Side-chain recognition between an antibody Fv and a DUF465 protein

The target is a DUF465 domain-containing protein from Nitrospirota: MKEKHIELKEKLRRENDEYLLLEEKHDKLEREIRSLNRKHVLTPEDEVIRKNLQKEKLLAKDMMMKIFREEENRQKKGKGK

The starting design is an antibody Fv with heavy and light variable domains: VH: QVQLVQSGAEVKKPGASVKVSCKGSGYTFRYLELHWVRQAPGQRLEWIGEIFANLDIRKYNQKFKGRVTLTVDISASTAYMELSSLRSEDTAVYYCARGPPALILFNSFAIWGQGTLVTVSS VL: DVVMTQSPLSLPVTPGEPASISCRSSQSVFRLILNSQLNWYLQKPGQSPQLLIYGLSNRDSGVPDRFSGSGSGTDFTLKISRVEAEDVGVYYCMQSLVTPPTFGQGTKVEIK

Modelled complex:
């Protein structure tokens, strides 16, 4: 794992309210999915909800990665000039 | 169809506490956040806080922190908002609200309870 | 807290005419990824608020296409292309990007 990626994520948490919002939602979605996965019996309704939560978690992750790449490129452009 | 049904109107004296209930869909209710919002007569809507029932996570508007407690009874699909040390300024309609499951990434309030009038009079 | 300021506060309209409601935030809540977390609600007389627009410009399910939202920076607008009698009530903008979510004062739309 690159120290630069860790530093960049920490920067985004401090400075980018959209990234922070998405990260909080992603964490809560992951915890809800984990809670469902620990149930002994999943009803058909449980499975529908789990699929929706998984879809929303992936969407949040994709959006966070987009913000991360945009910031990474901004820093790279500053260095390459 | 998802609905949120709240407890009836309450009349309280200053210094008392009130506990408003909000009953909803058991399954979706437990896995999504529930918000509380109030509206004093002729005033704008004001967010009180949110609770994630299954995760046991709460956020409060700083204005109410220390006086408000959000709880949930998951087995009864019922959330509660308790407001203590009531003042005349707390006279308002209190709502519970949440977003639909397919819009989790948006902080929107698509589903609202019918509201509970709390009157604080000396 | 982010202060949301609406104008006008009272908007008498003739049915069939357009209406426009402005909402301004005390700091920019305009964002591109999640469409600014700017929402519009209608509270009809004697009713709970109902969601009209979420994420700046997205209509909630069942909301007629005569309602549209837009904005950038600190300036946001709800437009009603042709006001109908059922559209009377108080309109609120809300930002939900920064905790706490905050609402505007409301704009009362009424038939003149």
């Amino acid at each position: 794992m690159k120290e630069k990626h860790i530093e960049l994520k920490e920067k985004l948490r401090r400075e980018n309210d959209e990234y922070l919002l998405l990260e909080e939602k992603h964490d809560k979605l992951e915890r809800e999915i984990r809670s469902l996965n620990r149930k002994h019996v999943l009803t058909p309704e449980d499975e529908v909800i789990r699929k929706n939560l998984q879809k929303e978690k992936l969407l949040a992750k994709d959006m966070m990665m987009k913000i991360f790449r945009e910031e990474e490129n901004r820093q790279k452009k500053g260095k390459g000039k | 169809q998802v609905q949120l049904v709240q407890s009836g109107a309450e009349v309280k004296k200053p210094g008392a506490s009130v506990k408003v209930s909000c009953k909803g869909s058991g399954y979706t209710f437990r896995y999504l956040e529930l918000h509380w919002v109030r509206q004093a007569p002729g005033q704008r809507l004001e967010w009180i806080g949110e609770i994630f029932a299954n995760l046991d996570i709460r956020k409060y508007n700083q204005k109410f922190k220390g006086r408000v407690t959000l709880t949930v009874d998951i087995s009864a699909s019922t959330a509660y908002m308790e407001l203590s040390s009531l003042r005349s300024e707390d006279t308002a309609v209190y709502y519970c609200a949440r977003g639909p499951p397919a819009l989790i990434l948006f902080n929107s309030f698509a589903i609202w309870g019918q509201g509970t009038l709390v009157t604080v009079s000396s | 807290d982010v202060v949301m300021t609406q104008s006008p506060l009272s908007l008498p309209v003739t049915p069939g005419e357009p209406a426009s409601i402005s909402c301004r935030s005390s700091q920019s809540v305009f964002r591109l990824i999640l469409n600014s977390q700017l929402n519009w609600y209608l509270q009809k007389p004697g009713q709970s608020p109902q969601l009209l627009i979420y994420g700046l410009s997205n209509r909630d399910s069942g909301v007629p296409d005569r309602f549209s939202g837009s904005g950038s920076g600190t300036d946001f607008t709800l437009k009603i292309s042709r006001v109908e009698a059922e559209d009377v009530g108080v309109y609120y903008c809300m930002q939900s990007l920064v905790t706490p979510p905050t609402f505007g004062q409301g704009t009362k739309v009424e038939i003149k």

None of these binders has been made or assayed, and all structures and binding effects are predictions. Numbering is sequential along each chain. Binder residues are labelled heavy or light, and all others belong to the target.

The Fv lies across the target's helices. Heavy CDR1 reaches E32, L36, E45, D46 and I49, while heavy CDR2 gathers around K28. Heavy CDR3 spans K25, L29, E56, L59 and A60, and light CDR1 covers the region around E18 and M63. Each round alters the incumbent, the best design so far.

Round 1. Heavy Y31N replaces a CDR1 ring that rests against E32 and L36. Binding after this substitution is predicted to be far weaker. The variant cannot be placed reliably, but a small amide probably fails to cover the leucine and the glutamate's hydrocarbon stem.

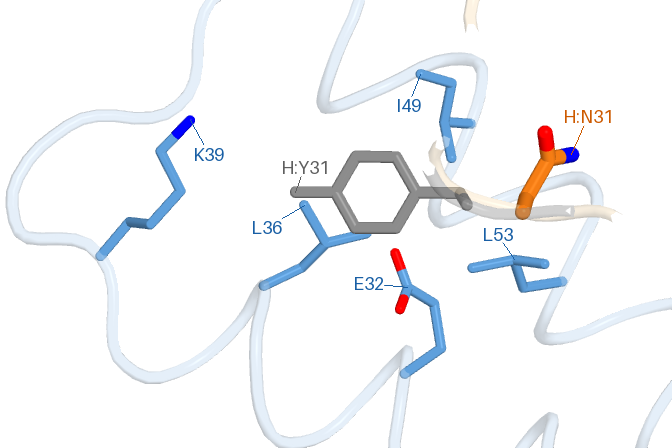
Heavy Y31N near target E32 and L36, with the old side chain gray, the new one orange and target residues blue. Here and below, any dashes link polar atoms that lie close in one sampled model; some don't hold up in repeat predictions, and the text doesn't count them.

Round 2. Light L34D changes a leucine that touches E18, L21, L22 and M63 and hydrogen-bonds to E18 through its backbone. After the change, the binder is expected to hold more loosely. Its position is uncertain, though a carboxylate plausibly suits neither the nonpolar patch nor the neighbouring glutamate.

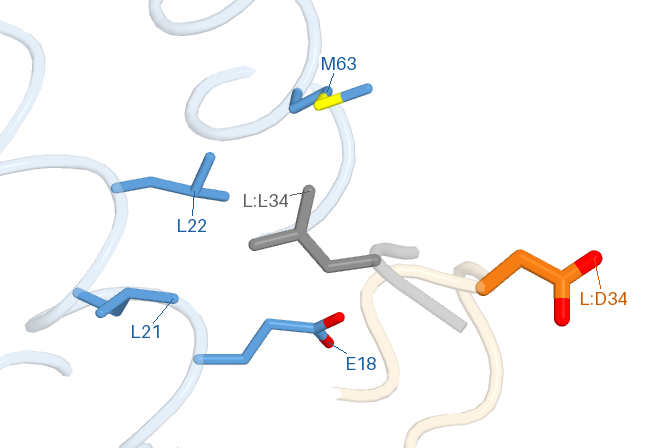
Light L34D, overlaid on the earlier design's pose, with target E18, L21, L22 and M63.

Round 3. Heavy I57L moves the branch point of a CDR2 side chain lying against K28. The computed outcome is a binder on par with the incumbent, which stays. Leucine only grazes target K28 and R31, suggesting that close packing here is dispensable.

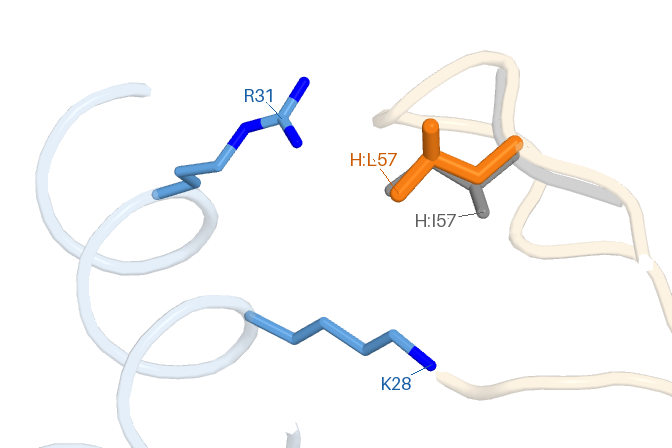
Heavy I57L beside target K28 and R31.

Round 4. Heavy Y27F removes the hydroxyl from a tyrosine that contacts E45, D46 and I49 and hydrogen-bonds to D46. The predicted effect on target engagement is a large reduction. No dependable structure emerges, but the ring is retained, so the hydroxyl's bond probably helps seat this design.

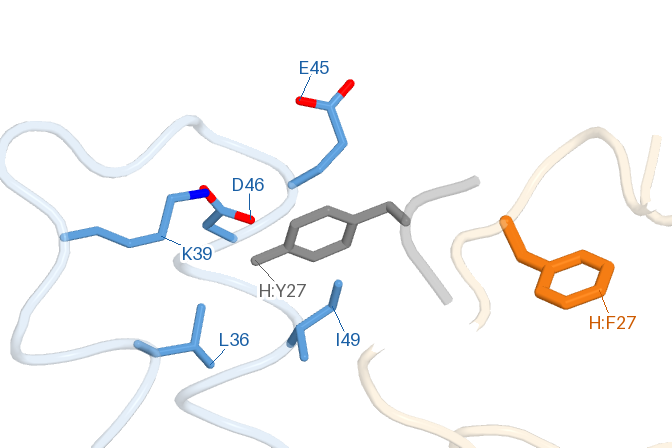
Heavy Y27F near target E45, D46 and I49.

Round 5. Heavy F52Q exchanges a CDR2 ring lying against K28 for an amide. Binding is predicted to be weaker, with no clear geometry. The lysine's long hydrocarbon stem may prefer a flat, nonpolar partner.

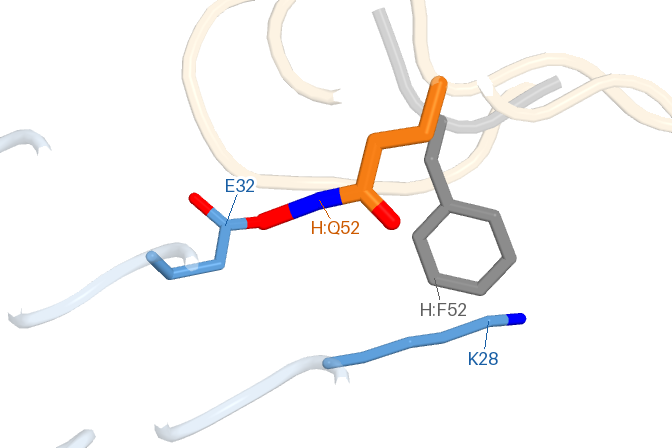
Heavy F52Q beside target K28 and E32.

Round 6. Heavy Y31I, heavy P101Q and light L97K alter, respectively, the ring on E32 and L36, a proline whose backbone bonds to N52, and a leucine against D17. Afterwards, the binder is expected to hold far more loosely. Its contacts are unresolved. Losing the tyrosine could suffice, given round 1, but the effects cannot be separated.

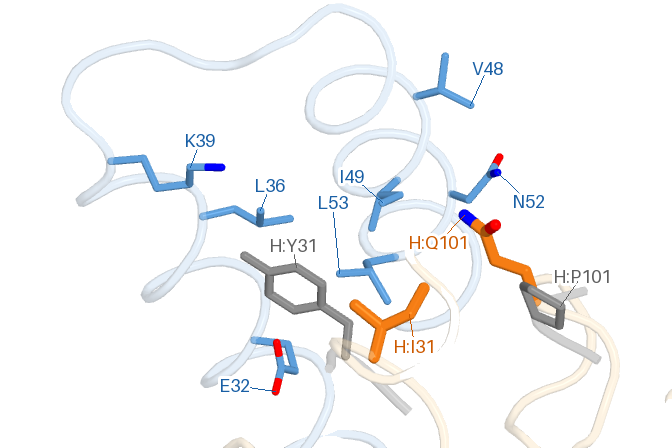
Heavy Y31I and heavy P101Q near target E32, L36 and N52.

Round 7. Light L34W enlarges the leucine seated among E18, L21, L22 and M63. The computed outcome is a looser binder than the incumbent. Tryptophan keeps those partners, but light I33 loses its backbone bond and packing with E18. The bulk may displace the loop, outweighing gains such as a salt bridge from heavy E33 to K28.

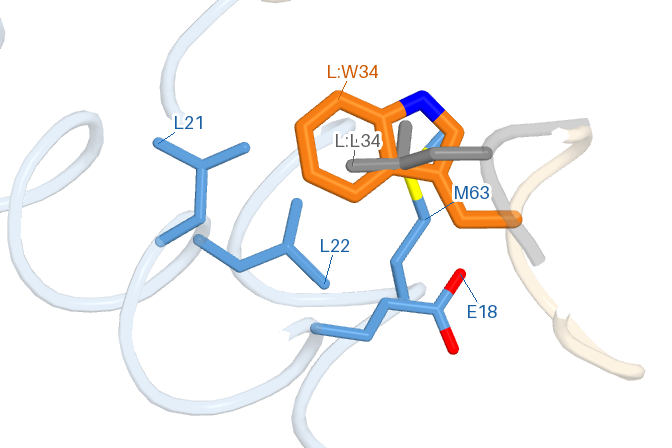
Light L34W among target E18, L21, L22 and M63.

Round 8. Light V98D replaces a CDR3 valine that just brushes D17. Predicted target engagement is greatly reduced. No reliable pose is available, although repulsion between the two aspartates is a reasonable explanation.

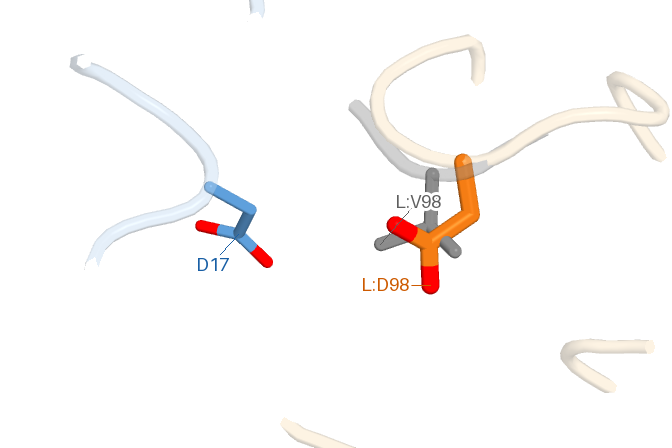
Light V98D beside target D17.

Round 9. Heavy N107S, light S36R and light L97M change, respectively, a hydrogen-bond partner of K25, a serine without lasting target contact, and the leucine against D17. Binding after the three is predicted to be weaker. The new serine keeps the K25 bond, arginine finds no steady partner, and methionine spreads over D17, E18 and L21. Elsewhere, the bonds from heavy Y27 to D46 and heavy P101 to N52 disappear, perhaps costing more than the added packing returns.

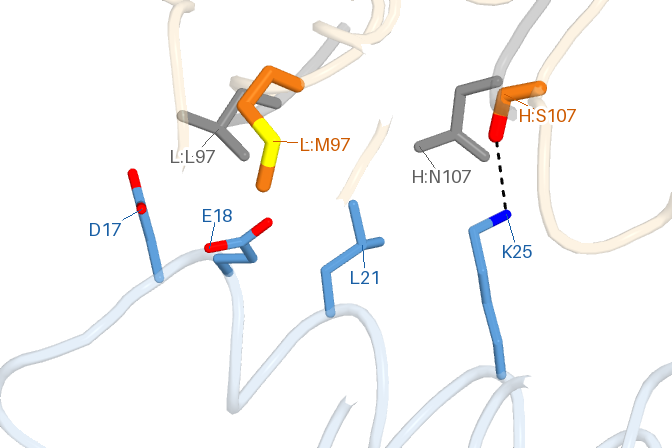
Light L97M and heavy N107S with target D17, E18, L21 and K25.

Round 10. Light R31G removes a CDR1 side chain that forms a salt bridge with D17 and leans on E18. After this substitution, the binder is expected to hold more tightly, and it becomes the incumbent. Glycine scarcely meets E18, but backbone bonds appear from light L32 to E18 and heavy L105 to E56, and light L97 now reaches E18. Its small size and flexibility may let the loops settle enough to repay the lost salt bridge.

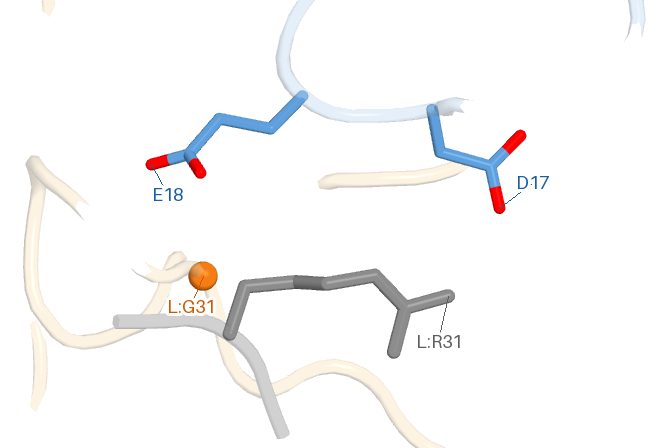
Light R31G beside target D17 and E18.

Round 11. Heavy N107Y puts a ring in place of the CDR3 amide bonded to K25. The computed outcome is a looser binder than the incumbent. Tyrosine lies against K25 without bonding to it, and heavy P101 loses its backbone bond to N52. The site appears better suited to a small polar group.

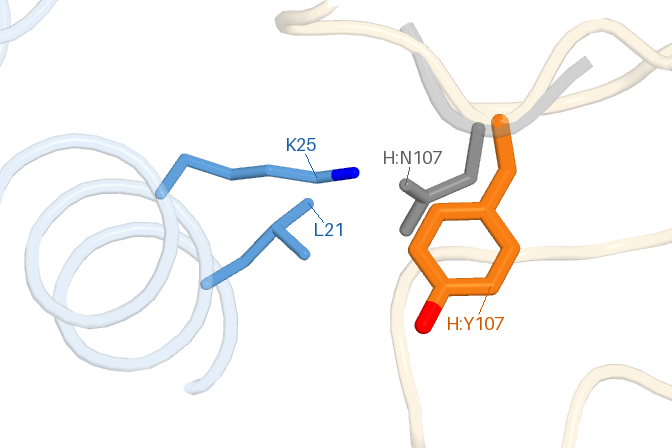
Heavy N107Y near target L21 and K25.

Round 12. Heavy N54Y, heavy L55K and heavy F106W replace an asparagine bonded to E32, a leucine spanning target K28, R31 and E32, and a ring skimming K25. The predicted effect on engagement is a large loss. Tyrosine rests on S35, while lysine and tryptophan make no lasting contact. The lost bond and packing, and a positive charge near two basic residues, may all contribute.

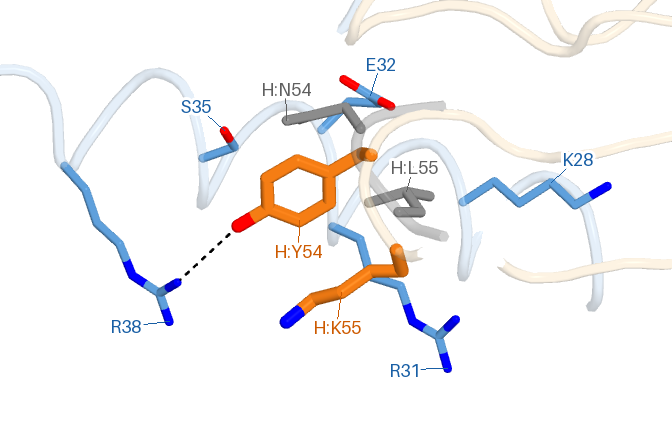
Heavy N54Y and heavy L55K near target K28, R31, E32 and S35.

Round 13. Heavy L105I, heavy F106Y and light L32F come together. The heavy leucine touches K25, L59, A60 and M63, the phenylalanine skims K25, and the light leucine's backbone bonds to E18. Binding is predicted to be about the same, so the incumbent stays. Isoleucine gives up A60, tyrosine remains peripheral, and light F32 keeps its bond while reaching E70. Small gains and losses may cancel.

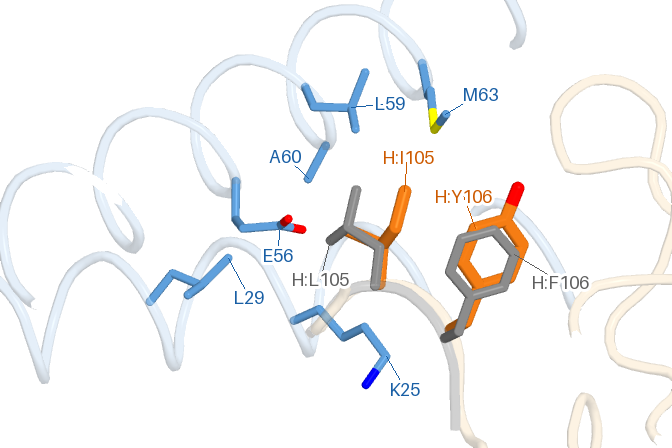
Heavy L105I and heavy F106Y near target K25, L59, A60 and M63.

Round 14. Heavy F52M, heavy L105F and light L34Y alter the ring on K28, the leucine spanning K25, L59, A60 and M63, and the leucine on L22 and M63. Afterwards, the binder is expected to hold far more loosely. Methionine retains K28, but heavy F105 shifts toward L22, losing K25, L59 and the backbone bond to E56. Light Y34 gains a backbone bond to E18 and leaves L22. The two new rings may crowd each other around M63.

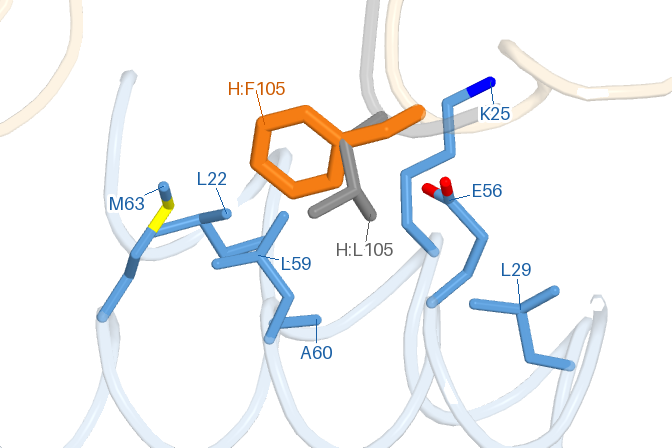
Heavy L105F among target L22, K25, E56, L59, A60 and M63.

Round 15. Heavy N107S, light L32K and light I33M change the amide bonded to K25 and two residues whose backbones bond to E18, the isoleucine also touching M63, K66 and I67. The computed outcome is a tighter binder, and all three carry forward. Those contacts persist, lysine adds a salt bridge to E70, and methionine adds packing against E18. Heavy L32 also engages E32 and L53, although two heavy-chain salt bridges disappear. The new light-chain contacts plausibly help, but no substitution is tested alone.

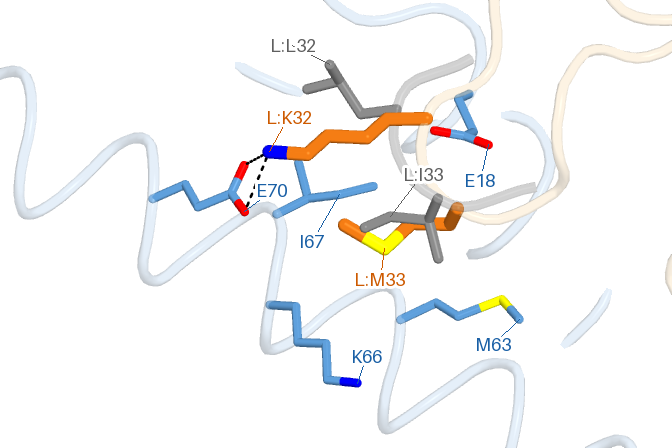
Light I33M and light L32K with target E18, M63, K66, I67 and E70.

Round 16. Heavy I104K replaces a CDR3 isoleucine that lies against L29 and E56, with backbone bonds to K25 and E56. Predicted engagement is reduced relative to the incumbent. Lysine keeps both bonds, pairs with E32 and touches L53, but it leaves L29, and heavy L32 loses its hold on E32 and L53. The salt bridge seems to be a poor exchange for those contacts.

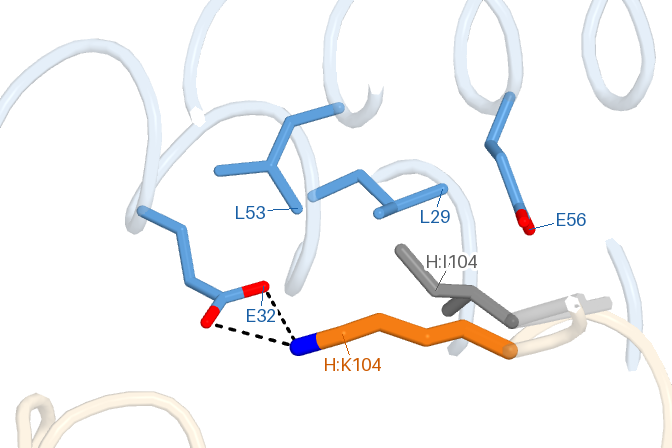
Heavy I104K among target L29, E32, L53 and E56.

Round 17. Heavy F52W, heavy A102K and heavy L105Q change the ring on K28, an alanine grazing N52 and E56, and the leucine against K25, L59 and A60. Binding after these substitutions is predicted to be weaker. Tryptophan reaches K28 and E32, lysine remains marginal, and glutamine touches only L22, without the backbone bond to E56. Losing the leucine's nonpolar fit is a likely contributor.

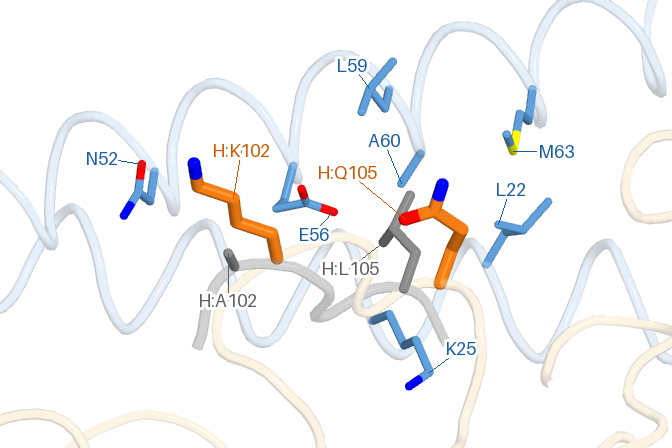
Heavy L105Q and heavy A102K near target L22, K25, N52, E56, L59 and A60.

The best design comes from round 15 and is predicted to bind far better than the start, with a confidently modelled interface. It carries heavy N107S, light R31G, light L32K and light I33M: VH: QVQLVQSGAEVKKPGASVKVSCKGSGYTFRYLELHWVRQAPGQRLEWIGEIFANLDIRKYNQKFKGRVTLTVDISASTAYMELSSLRSEDTAVYYCARGPPALILFSSFAIWGQGTLVTVSS VL: DVVMTQSPLSLPVTPGEPASISCRSSQSVFGKMLNSQLNWYLQKPGQSPQLLIYGLSNRDSGVPDRFSGSGSGTDFTLKISRVEAEDVGVYYCMQSLVTPPTFGQGTKVEIK

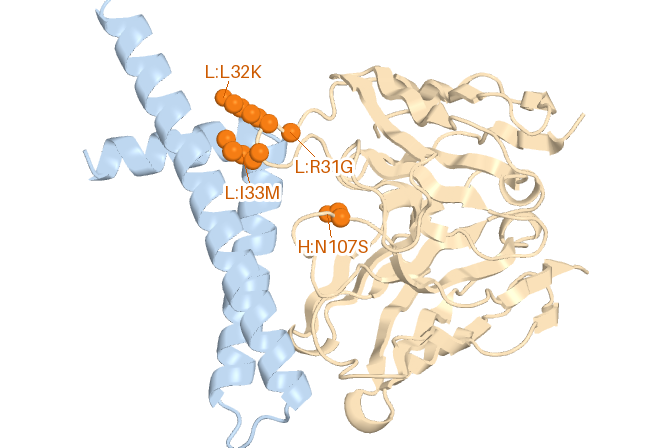
The final complex, with the target pale blue, the binder pale orange and side chains that differ from the start as orange spheres.

On the heavy chain, the predictions favor tyrosines at positions 27 and 31, facing the surface around L36, E45 and I49. They favor nonpolar cover for K28 from heavy F52 and heavy L55, with heavy N54 bonding to E32, though the latter two are only varied together. Heavy 104 and 105 suit aliphatic side chains against L29, L59 and A60, and heavy 107 suits a small hydrogen-bond partner for K25.

On the light chain, the predictions favor a CDR1 whose backbone can bond to E18, with glycine at 31 and leucine at 34. Lysine at light 32, facing E70, and methionine at light 33, against M63 and I67, are supported as part of a combination. The changes to avoid are acidic groups beside D17 and E18, bulky rings at light 34 or heavy 107, and charges introduced at the expense of well-fitted nonpolar contacts.